# Side-chain variants of a minibinder against a Knr4/Smi1-like protein

An acidic surface with exposed nonpolar patches poses a double problem: a binder has to cover the hydrocarbon while leaving nearby carboxylates either solvated or paired. The site considered here, on a Knr4/Smi1-like domain-containing protein from Bacillota, is such a surface, and the binder is a 68-residue miniprotein. All structures and outcomes are computed predictions, untested by experiment.

Target sequence: MRYLSEIIGLLNNDRIPMNPCTNEDLTQVKEAIGDNELPEAYIEFLKIMGRGTEHTFLRGHSCFMDELLILNEGGQELLEENEFSKKLNENDFVFWMSQGCMFCFFKLDEGDNPPIYFYSESTDQDDFYKIADSFTEFLLAMYTKDKDVFKKKN

Starting binder sequence: NKGDYELEVTELPPVNGIPFIRVRVLWKGKKVAGRYFQKDKLETEAVKRKMRYLLDPAEGLIEYLKRQ

Computed backbone of the complex, before any changes:
């Protein structure tokens, strides 16, 4: 793993199970983006945990293969319903959604470990904003916050 | 259906031949949560568990992250 070695180490230390996408899953995702290419960091995510973590890491979120393919449509629908001033375009890949109220995406032309952008329906801004400088930083931030919530429930 | 909570279930056009539904929780007519499910996998334990997360108010993790 070129990009996800640190997050994988943390998840392994916590004994979090990780279910990989199949080759067929990866083909479906690649077909959904036409002539674009997936960022390598995101390919690593799909290959190691793209089918889930047994309701531990990223629990309660829509970011795994069983929901992934609808998320772009879900994000576009949310923007239309809220009459947001910006739209998603063909370079925007929605990889994460929570509670039908917010989503994250990266741009397919911003490198192999791209910045992560965010929309929430409760926003008072006229644009998307960058929530993480890279996909790996996004995952590490989610790990830190998820661990705090997870400890509270235990 | 307890008080003013309602569930809204909407069938969506298929994506790459995969049929999805959208489930929303409404409070006094306003959406407060929602999620997507594959229509042909609704009886699985994975979907039942995800449905419980949809209805659990502690699942506001992204709102927590926004406050940071």
């Amino acid at each position: 793993m070129r990009y996800l070695s640190e997050i994988i180490g943390l998840l392994n230390n916590d004994r979090i199970p990780m279910n990989p996408c199949t080759n067929e899953d990866l083909t479906q995702v690649k077909e959904a983006i036409g002539d674009n290419e997936l960022p390598e960091a995101y390919i690593e995510f799909l290959k190691i945990m793209g089918r889930g973590t047994e309701h531990t890491f990223l629990r309660g979120h829509s970011c795994f293969m069983d929901e992934l393919l609808i998320l772009n449509e879900g994000g576009q629908e949310l923007l239309e319903e809220n009459e947001f001033s910006k739209k998603l375009n063909e370079n925007d890949f929605v990889f994460w959604m929570s509670q039908g109220c917010m989503f994250c995406f990266f741009k397919l032309d911003e490198g192999d470990n791209p910045p992560i952008y965010f929309y929430s329906e409760s926003t008072d801004q006229d644009d998307f904003y960058k929530i993480a400088d890279s996909f790996t930083e996004f995952l590490l931030a989610m790990y830190t916050k998820d661990k705090d919530v997870f400890k509270k429930k235990n | 259906n307890k008080g003013d909570y309602e569930l809204e279930v909407t069938e969506l056009p298929p994506v790459n031949g995969i049929p999805f539904i959208r489930v929303r929780v409404l409070w006094k007519g306003k959406k407060v949560a929602g999620r997507y499910f594959q229509k042909d996998k609704l009886e699985t334990e994975a979907v039942k568990r995800k449905m419980r997360y949809l209805l659990d108010p502690a699942e506001g993790l992204i709102e927590y992250l926004k406050r940071q």

In the starting complex, binder L12, V15, F20 and Y36 gather around target L69 and I70. Binder R22, R24, K31, R35 and K50 pair with target carboxylates, and the backbone of binder G34 hydrogen-bonds to that of target Q99 and G100. Each variant is built on, and compared with, the best design so far, called the baseline. Mutations always refer to the binder.

## 1. I18→W

Loop residue I18, which only grazes target Q28 and L69, becomes tryptophan. Predicted binding after I18→W is on par with that of the baseline. The indole hydrogen-bonds to target Q28 and lies against M65 and L69, and the binder shifts its pose. The added contact brings no evident net benefit, and I18 stays.

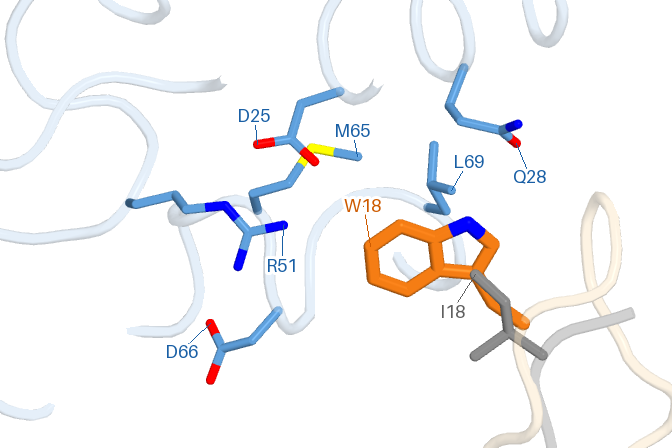
I18→W near target Q28, M65 and L69, with the old side chain in gray, the new one in orange and target residues in blue. The close-ups each come from a single predicted structure, whose polar contacts are dashed; the text follows the consensus of the predictions, so the two can differ.

## 2. P57→Y

P57, in the binder's helix, has no steady contact with the target. As a result of P57→Y, predicted affinity increases greatly. The tyrosine rests against target Q99, and binder R35 gains a hydrogen bond to target S62. Both the new packing and the removal of a helix-disrupting proline may contribute. This variant becomes the baseline.

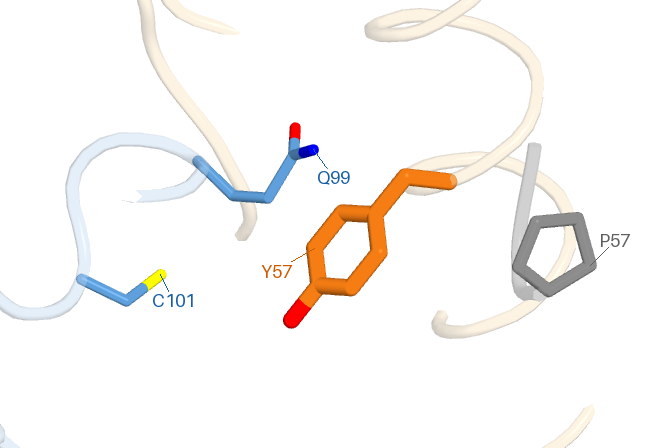
P57→Y with target Q99 and C101.

## 3. N16→Q and K41→E

Two loop residues change together: N16 hydrogen-bonds to the backbone of target Q28, and K41 lies near the like charge of target R51. The prediction for N16→Q with K41→E, in short: likely better binding. Q16 keeps the hydrogen bond and adds packing against target Q28. E41 removes the repulsion from target R51 but sits near another like charge, target D66. Neither mutation can be credited alone, and both are carried forward.

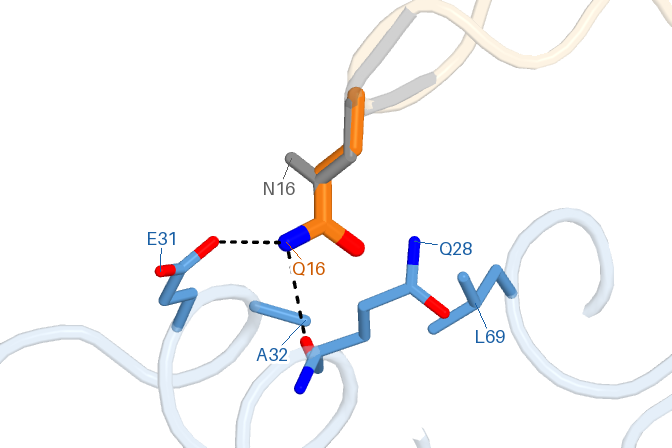
N16→Q with target Q28, E31, A32 and L69.

## 4. Q16→H

Q16 leans on target Q28 and hydrogen-bonds to its backbone. The modelled affinity of the Q16→H variant, set against the baseline, comes out even. Histidine instead meets target A32 and L69, while binder V15 moves from target L69 to I70 and E73. One set of contacts apparently substitutes for the other, and Q16 is retained.

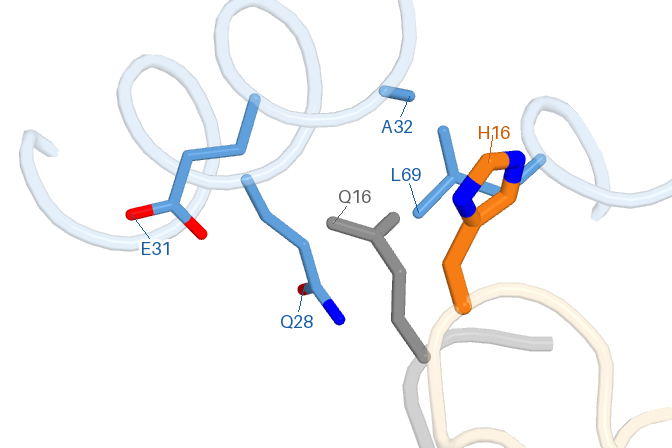
Q16→H with target Q28, E31, A32 and L69.

## 5. Q16→M

Methionine now replaces Q16, removing the amide that sits beside target Q28. Swapped into the baseline, Q16→M does not appreciably alter predicted binding. The flexible side chain lies along target Q28, E31, A32 and L69. As with histidine, broader packing seems to offset the lost hydrogen bond. The baseline is unchanged.

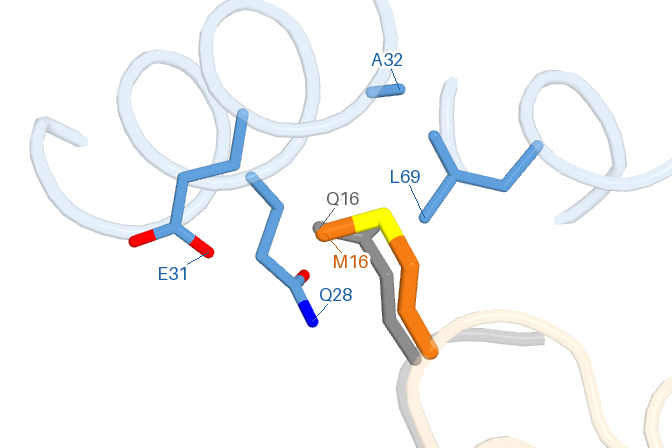
Q16→M with target Q28, E31, A32 and L69.

## 6. Q38→L

Q38, on the third strand, touches target D66 and hydrogen-bonds to its backbone. Computed binding after Q38→L is about equal to that of the baseline. Leucine keeps the packing but cannot form the hydrogen bond, which suggests that this bond adds little. Q38 stays.

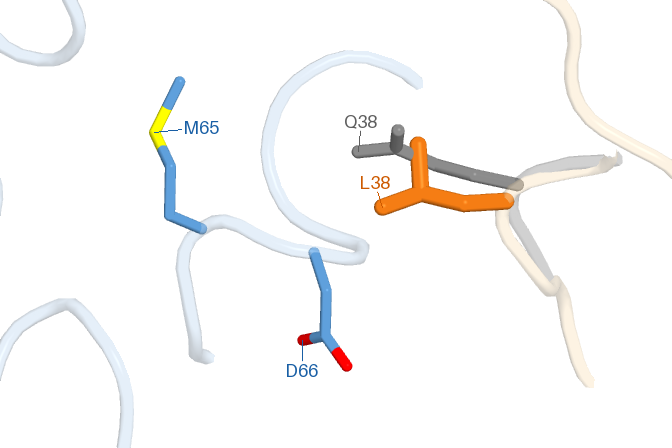
Q38→L with target M65 and D66.

## 7. A46→S and Y53→D

Both helix residues make only glancing contact, A46 with target H55, and Y53 with target H55, R59 and G60. As a result of A46→S and Y53→D, expected affinity increases. S46 still only brushes target H55, whereas D53 forms a salt bridge with target R59. The new charge pair is the likelier cause, though this variant alone cannot separate the mutations. Both enter the baseline.

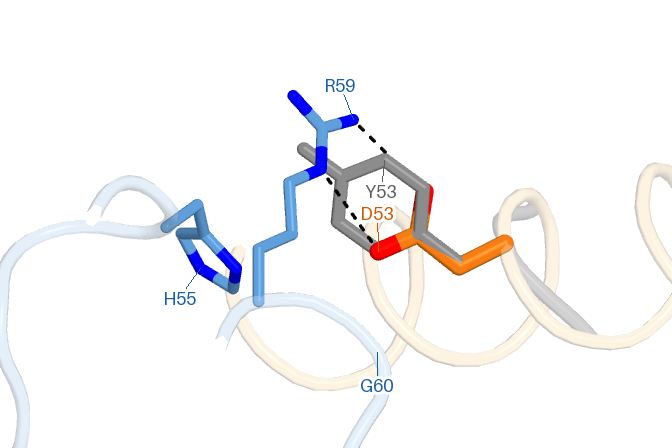
Y53→D with target H55, R59 and G60.

## 8. S46→A

S46, in marginal contact with target H55, reverts to alanine while D53 remains. The prediction for S46→A: likely no change. Alanine makes no steady target contact, although contacts rearrange around binder Y36. Since the serine is dispensable, the preceding gain appears to belong to Y53→D. The baseline keeps S46.

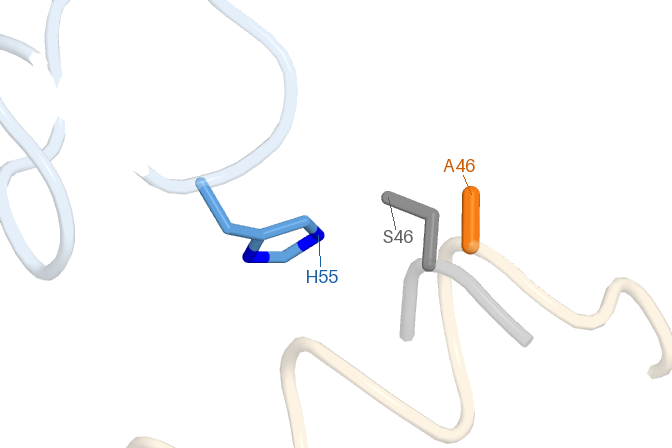
S46→A with target H55.

## 9. F20→L and R22→T

On the second strand, F20 lies against target E67 and I70, and R22 runs alongside target E77 and forms a salt bridge with it. The predicted affinity of the variant with F20→L and R22→T comes out far behind the baseline. L20 scarcely reaches target I70, and T22 has no steady partner. The pose shifts, and binder L12, V15 and Q16 lose contacts. Lost aromatic packing, lost charge pairing or both could be responsible. Neither mutation is kept.

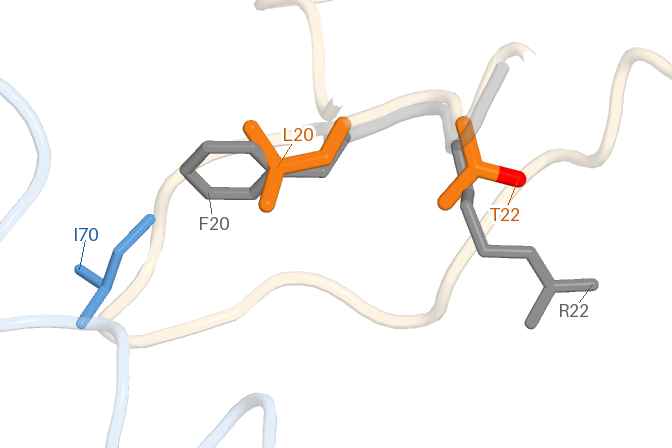
F20→L and R22→T with target I70, the old binder superimposed on the new pose.

## 10. G34→S

G34, on the third strand, makes main-chain hydrogen bonds with the backbone of target Q99 and G100. Introduced into the baseline, G34→S leaves modelled binding about the same. Serine preserves those bonds, which need no particular side chain, so a small substituent seems to fit here. G34 is retained.

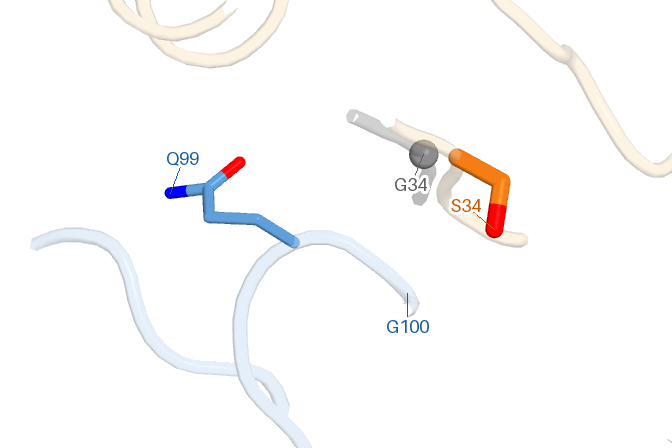
G34→S with target Q99 and G100.

## 11. V47→S

V47 is a helix residue with no persistent target contact. Predicted binding after V47→S is better than that of the baseline. Serine has no steady contact either, but the third strand adjusts: binder A33 and G34 gain contacts with target Q99, G34 loses its bond to target G100, and binder R35 shifts its packing from target E67 to G60. The effect is presumably indirect, and the contacts do not clearly explain it. S47 is carried forward.

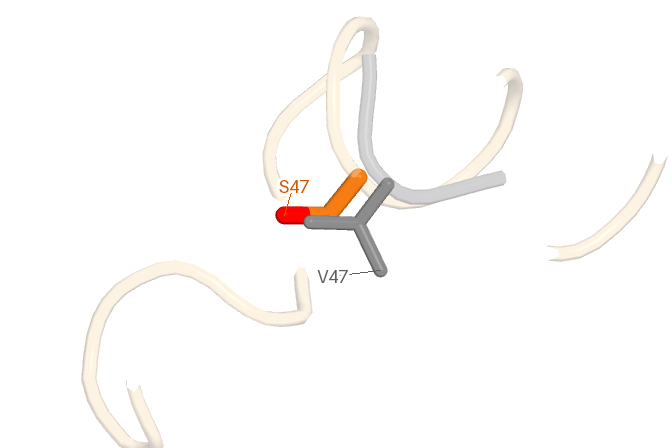
V47→S, with no target residue close enough to be drawn.

## 12. Y64→E

Y64, farther along the helix, also lacks a steady partner on the target. With Y64→E, computed affinity holds. The glutamate likewise stays clear of the interface, which probably explains why so different a side chain matters so little. Y64 stays.

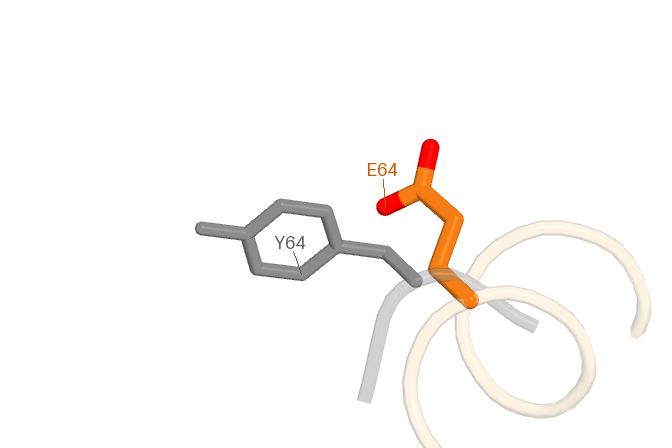
Y64→E, with no target residue close enough to be drawn.

## 13. R24→W and A33→K

R24, on the second strand, forms salt bridges with target E77 and E81, while A33, on the third, sits against target Q99. The prediction for R24→W with A33→K: likely much worse binding. W24 gives up the salt bridges and touches target G100, and K33 still meets Q99. Binder K31 abandons target G100 and E121 for E81. Losing the arginine is a plausible cause, but crowding by the new lysine cannot be excluded. Both mutations are dropped.

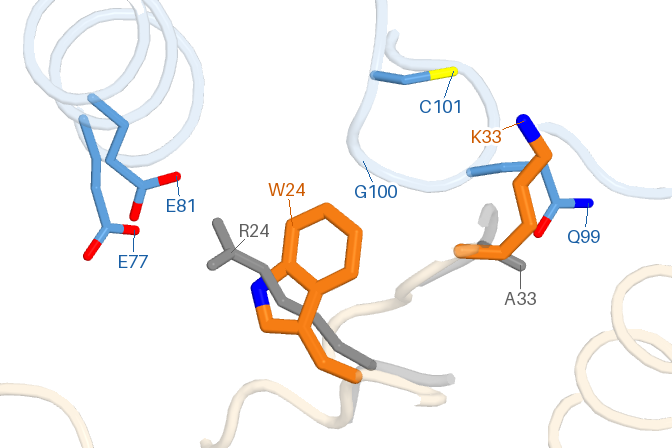
R24→W and A33→K with target E77, E81, Q99 and G100.

## 14. Y36→K

Y36, on the third strand, nestles among target E67, I70 and L71 and has a backbone hydrogen bond with E67. The modelled affinity of the Y36→K variant, set against the baseline, comes out far behind. Lysine pairs with target E77 and touches Q99, but the pose shifts and binder L12, V15 and Q16 lose contacts. A new salt bridge apparently cannot replace a ring covering nonpolar surface, even on an acidic target. Y36 is retained.

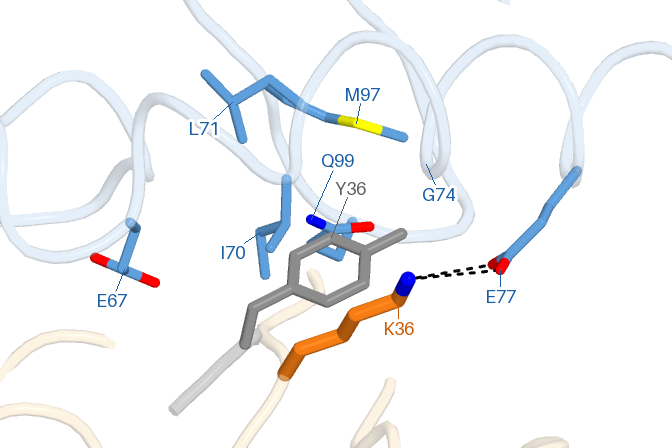
Y36→K with target E67, I70, L71, E77 and Q99.

## 15. R22→I and D53→N

Strand residue R22 pairs with target E77, and helix residue D53 with target R59. Swapped into the baseline, R22→I and D53→N severely impair predicted binding. I22 makes no steady contact, and N53 hydrogen-bonds to target H55 instead. Removal of the salt bridges probably accounts for the loss, in line with variants 7 and 9, although the share of each is unknown. Neither mutation is adopted.

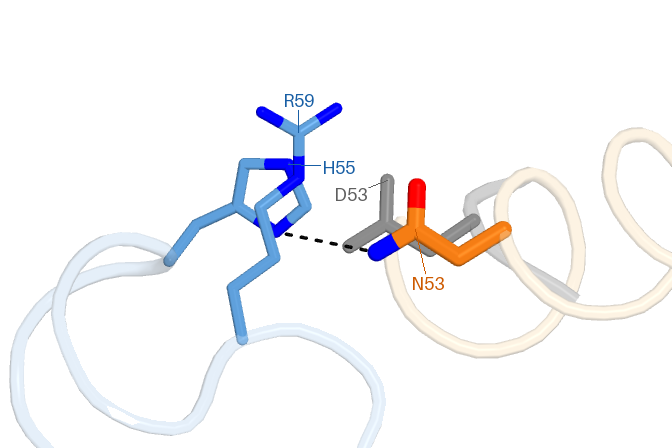
D53→N with target H55 and R59.

## 16. L61→H

L61 lies in the helix and has no lasting contact with the target. Expected binding after L61→H is on par with that of the baseline. Histidine finds no partner either, consistent with a position outside the interface. L61 stays.

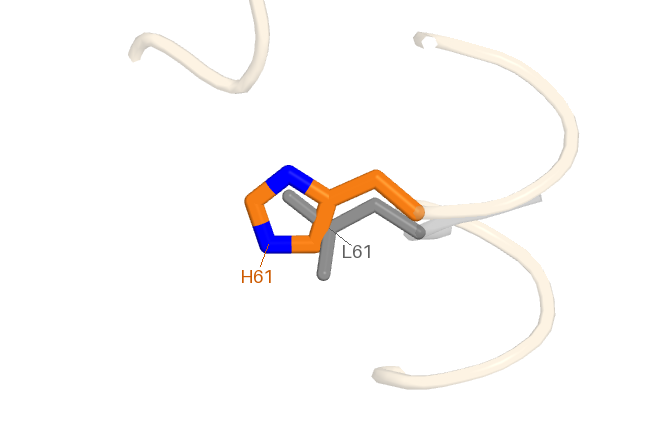
L61→H, with no target residue close enough to be drawn.

## 17. R49→T

Helix residue R49 rests against target H55. After R49→T, predicted affinity holds. Threonine maintains contact with the same histidine, suggesting that neither the length nor the charge of arginine is needed here. R49 is retained.

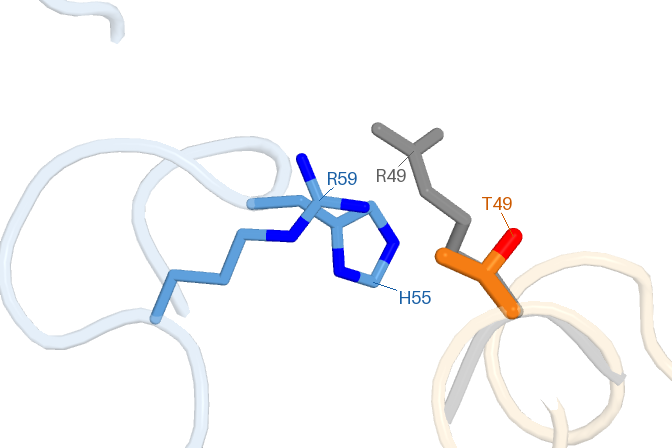
R49→T with target H55 and R59.

## The resulting design

The best design overall is variant 11, which carries N16→Q, K41→E, A46→S, V47→S, Y53→D and P57→Y. It is predicted to bind far better than the starting design, and its interface is modelled with confidence.

Final binder sequence: NKGDYELEVTELPPVQGIPFIRVRVLWKGKKVAGRYFQKDELETESSKRKMRDLLDYAEGLIEYLKRQ

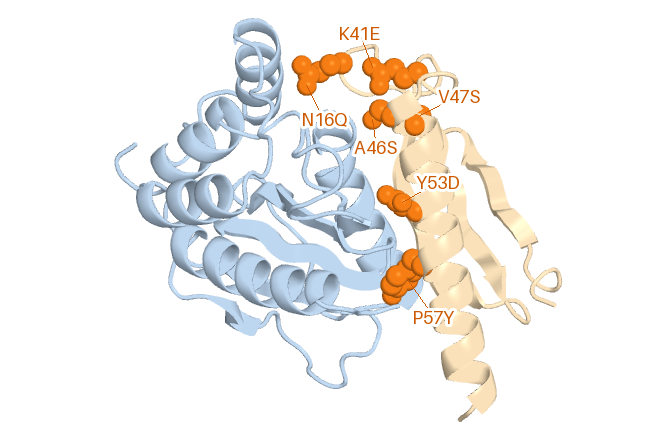
The final complex, with the target in pale blue, the binder in pale orange and side chains that differ from the start as orange spheres.

## What the target wants from a binder

The predictions favor a nonpolar cover over target L69, I70 and L71, supplied by binder L12, V15, F20 and Y36. The case for an aromatic ring is clearest at position 36, where lysine alone causes a large predicted loss. F20 is changed only together with R22.

Around this patch, the models favor charges matched to their immediate neighbors: arginines at binder positions 22 and 24 for target E77 and E81, and aspartate at 53 for target R59. Binder K31, R35 and K50 also form salt bridges, but are not varied. Target Q99 is met by the backbone of binder residue 34, by A33 and by Y57, where tyrosine is strongly preferred to proline. Serine is favored over valine at 47 for unclear reasons, and Q16 with E41 is favored as a pair.

Binder positions 16, 18, 34, 38, 46, 49, 61 and 64 tolerate the substitutions tried. The predictions argue against putting lysine in place of the ring at 36, and against combinations that remove R22 or R24, even when new contacts form elsewhere.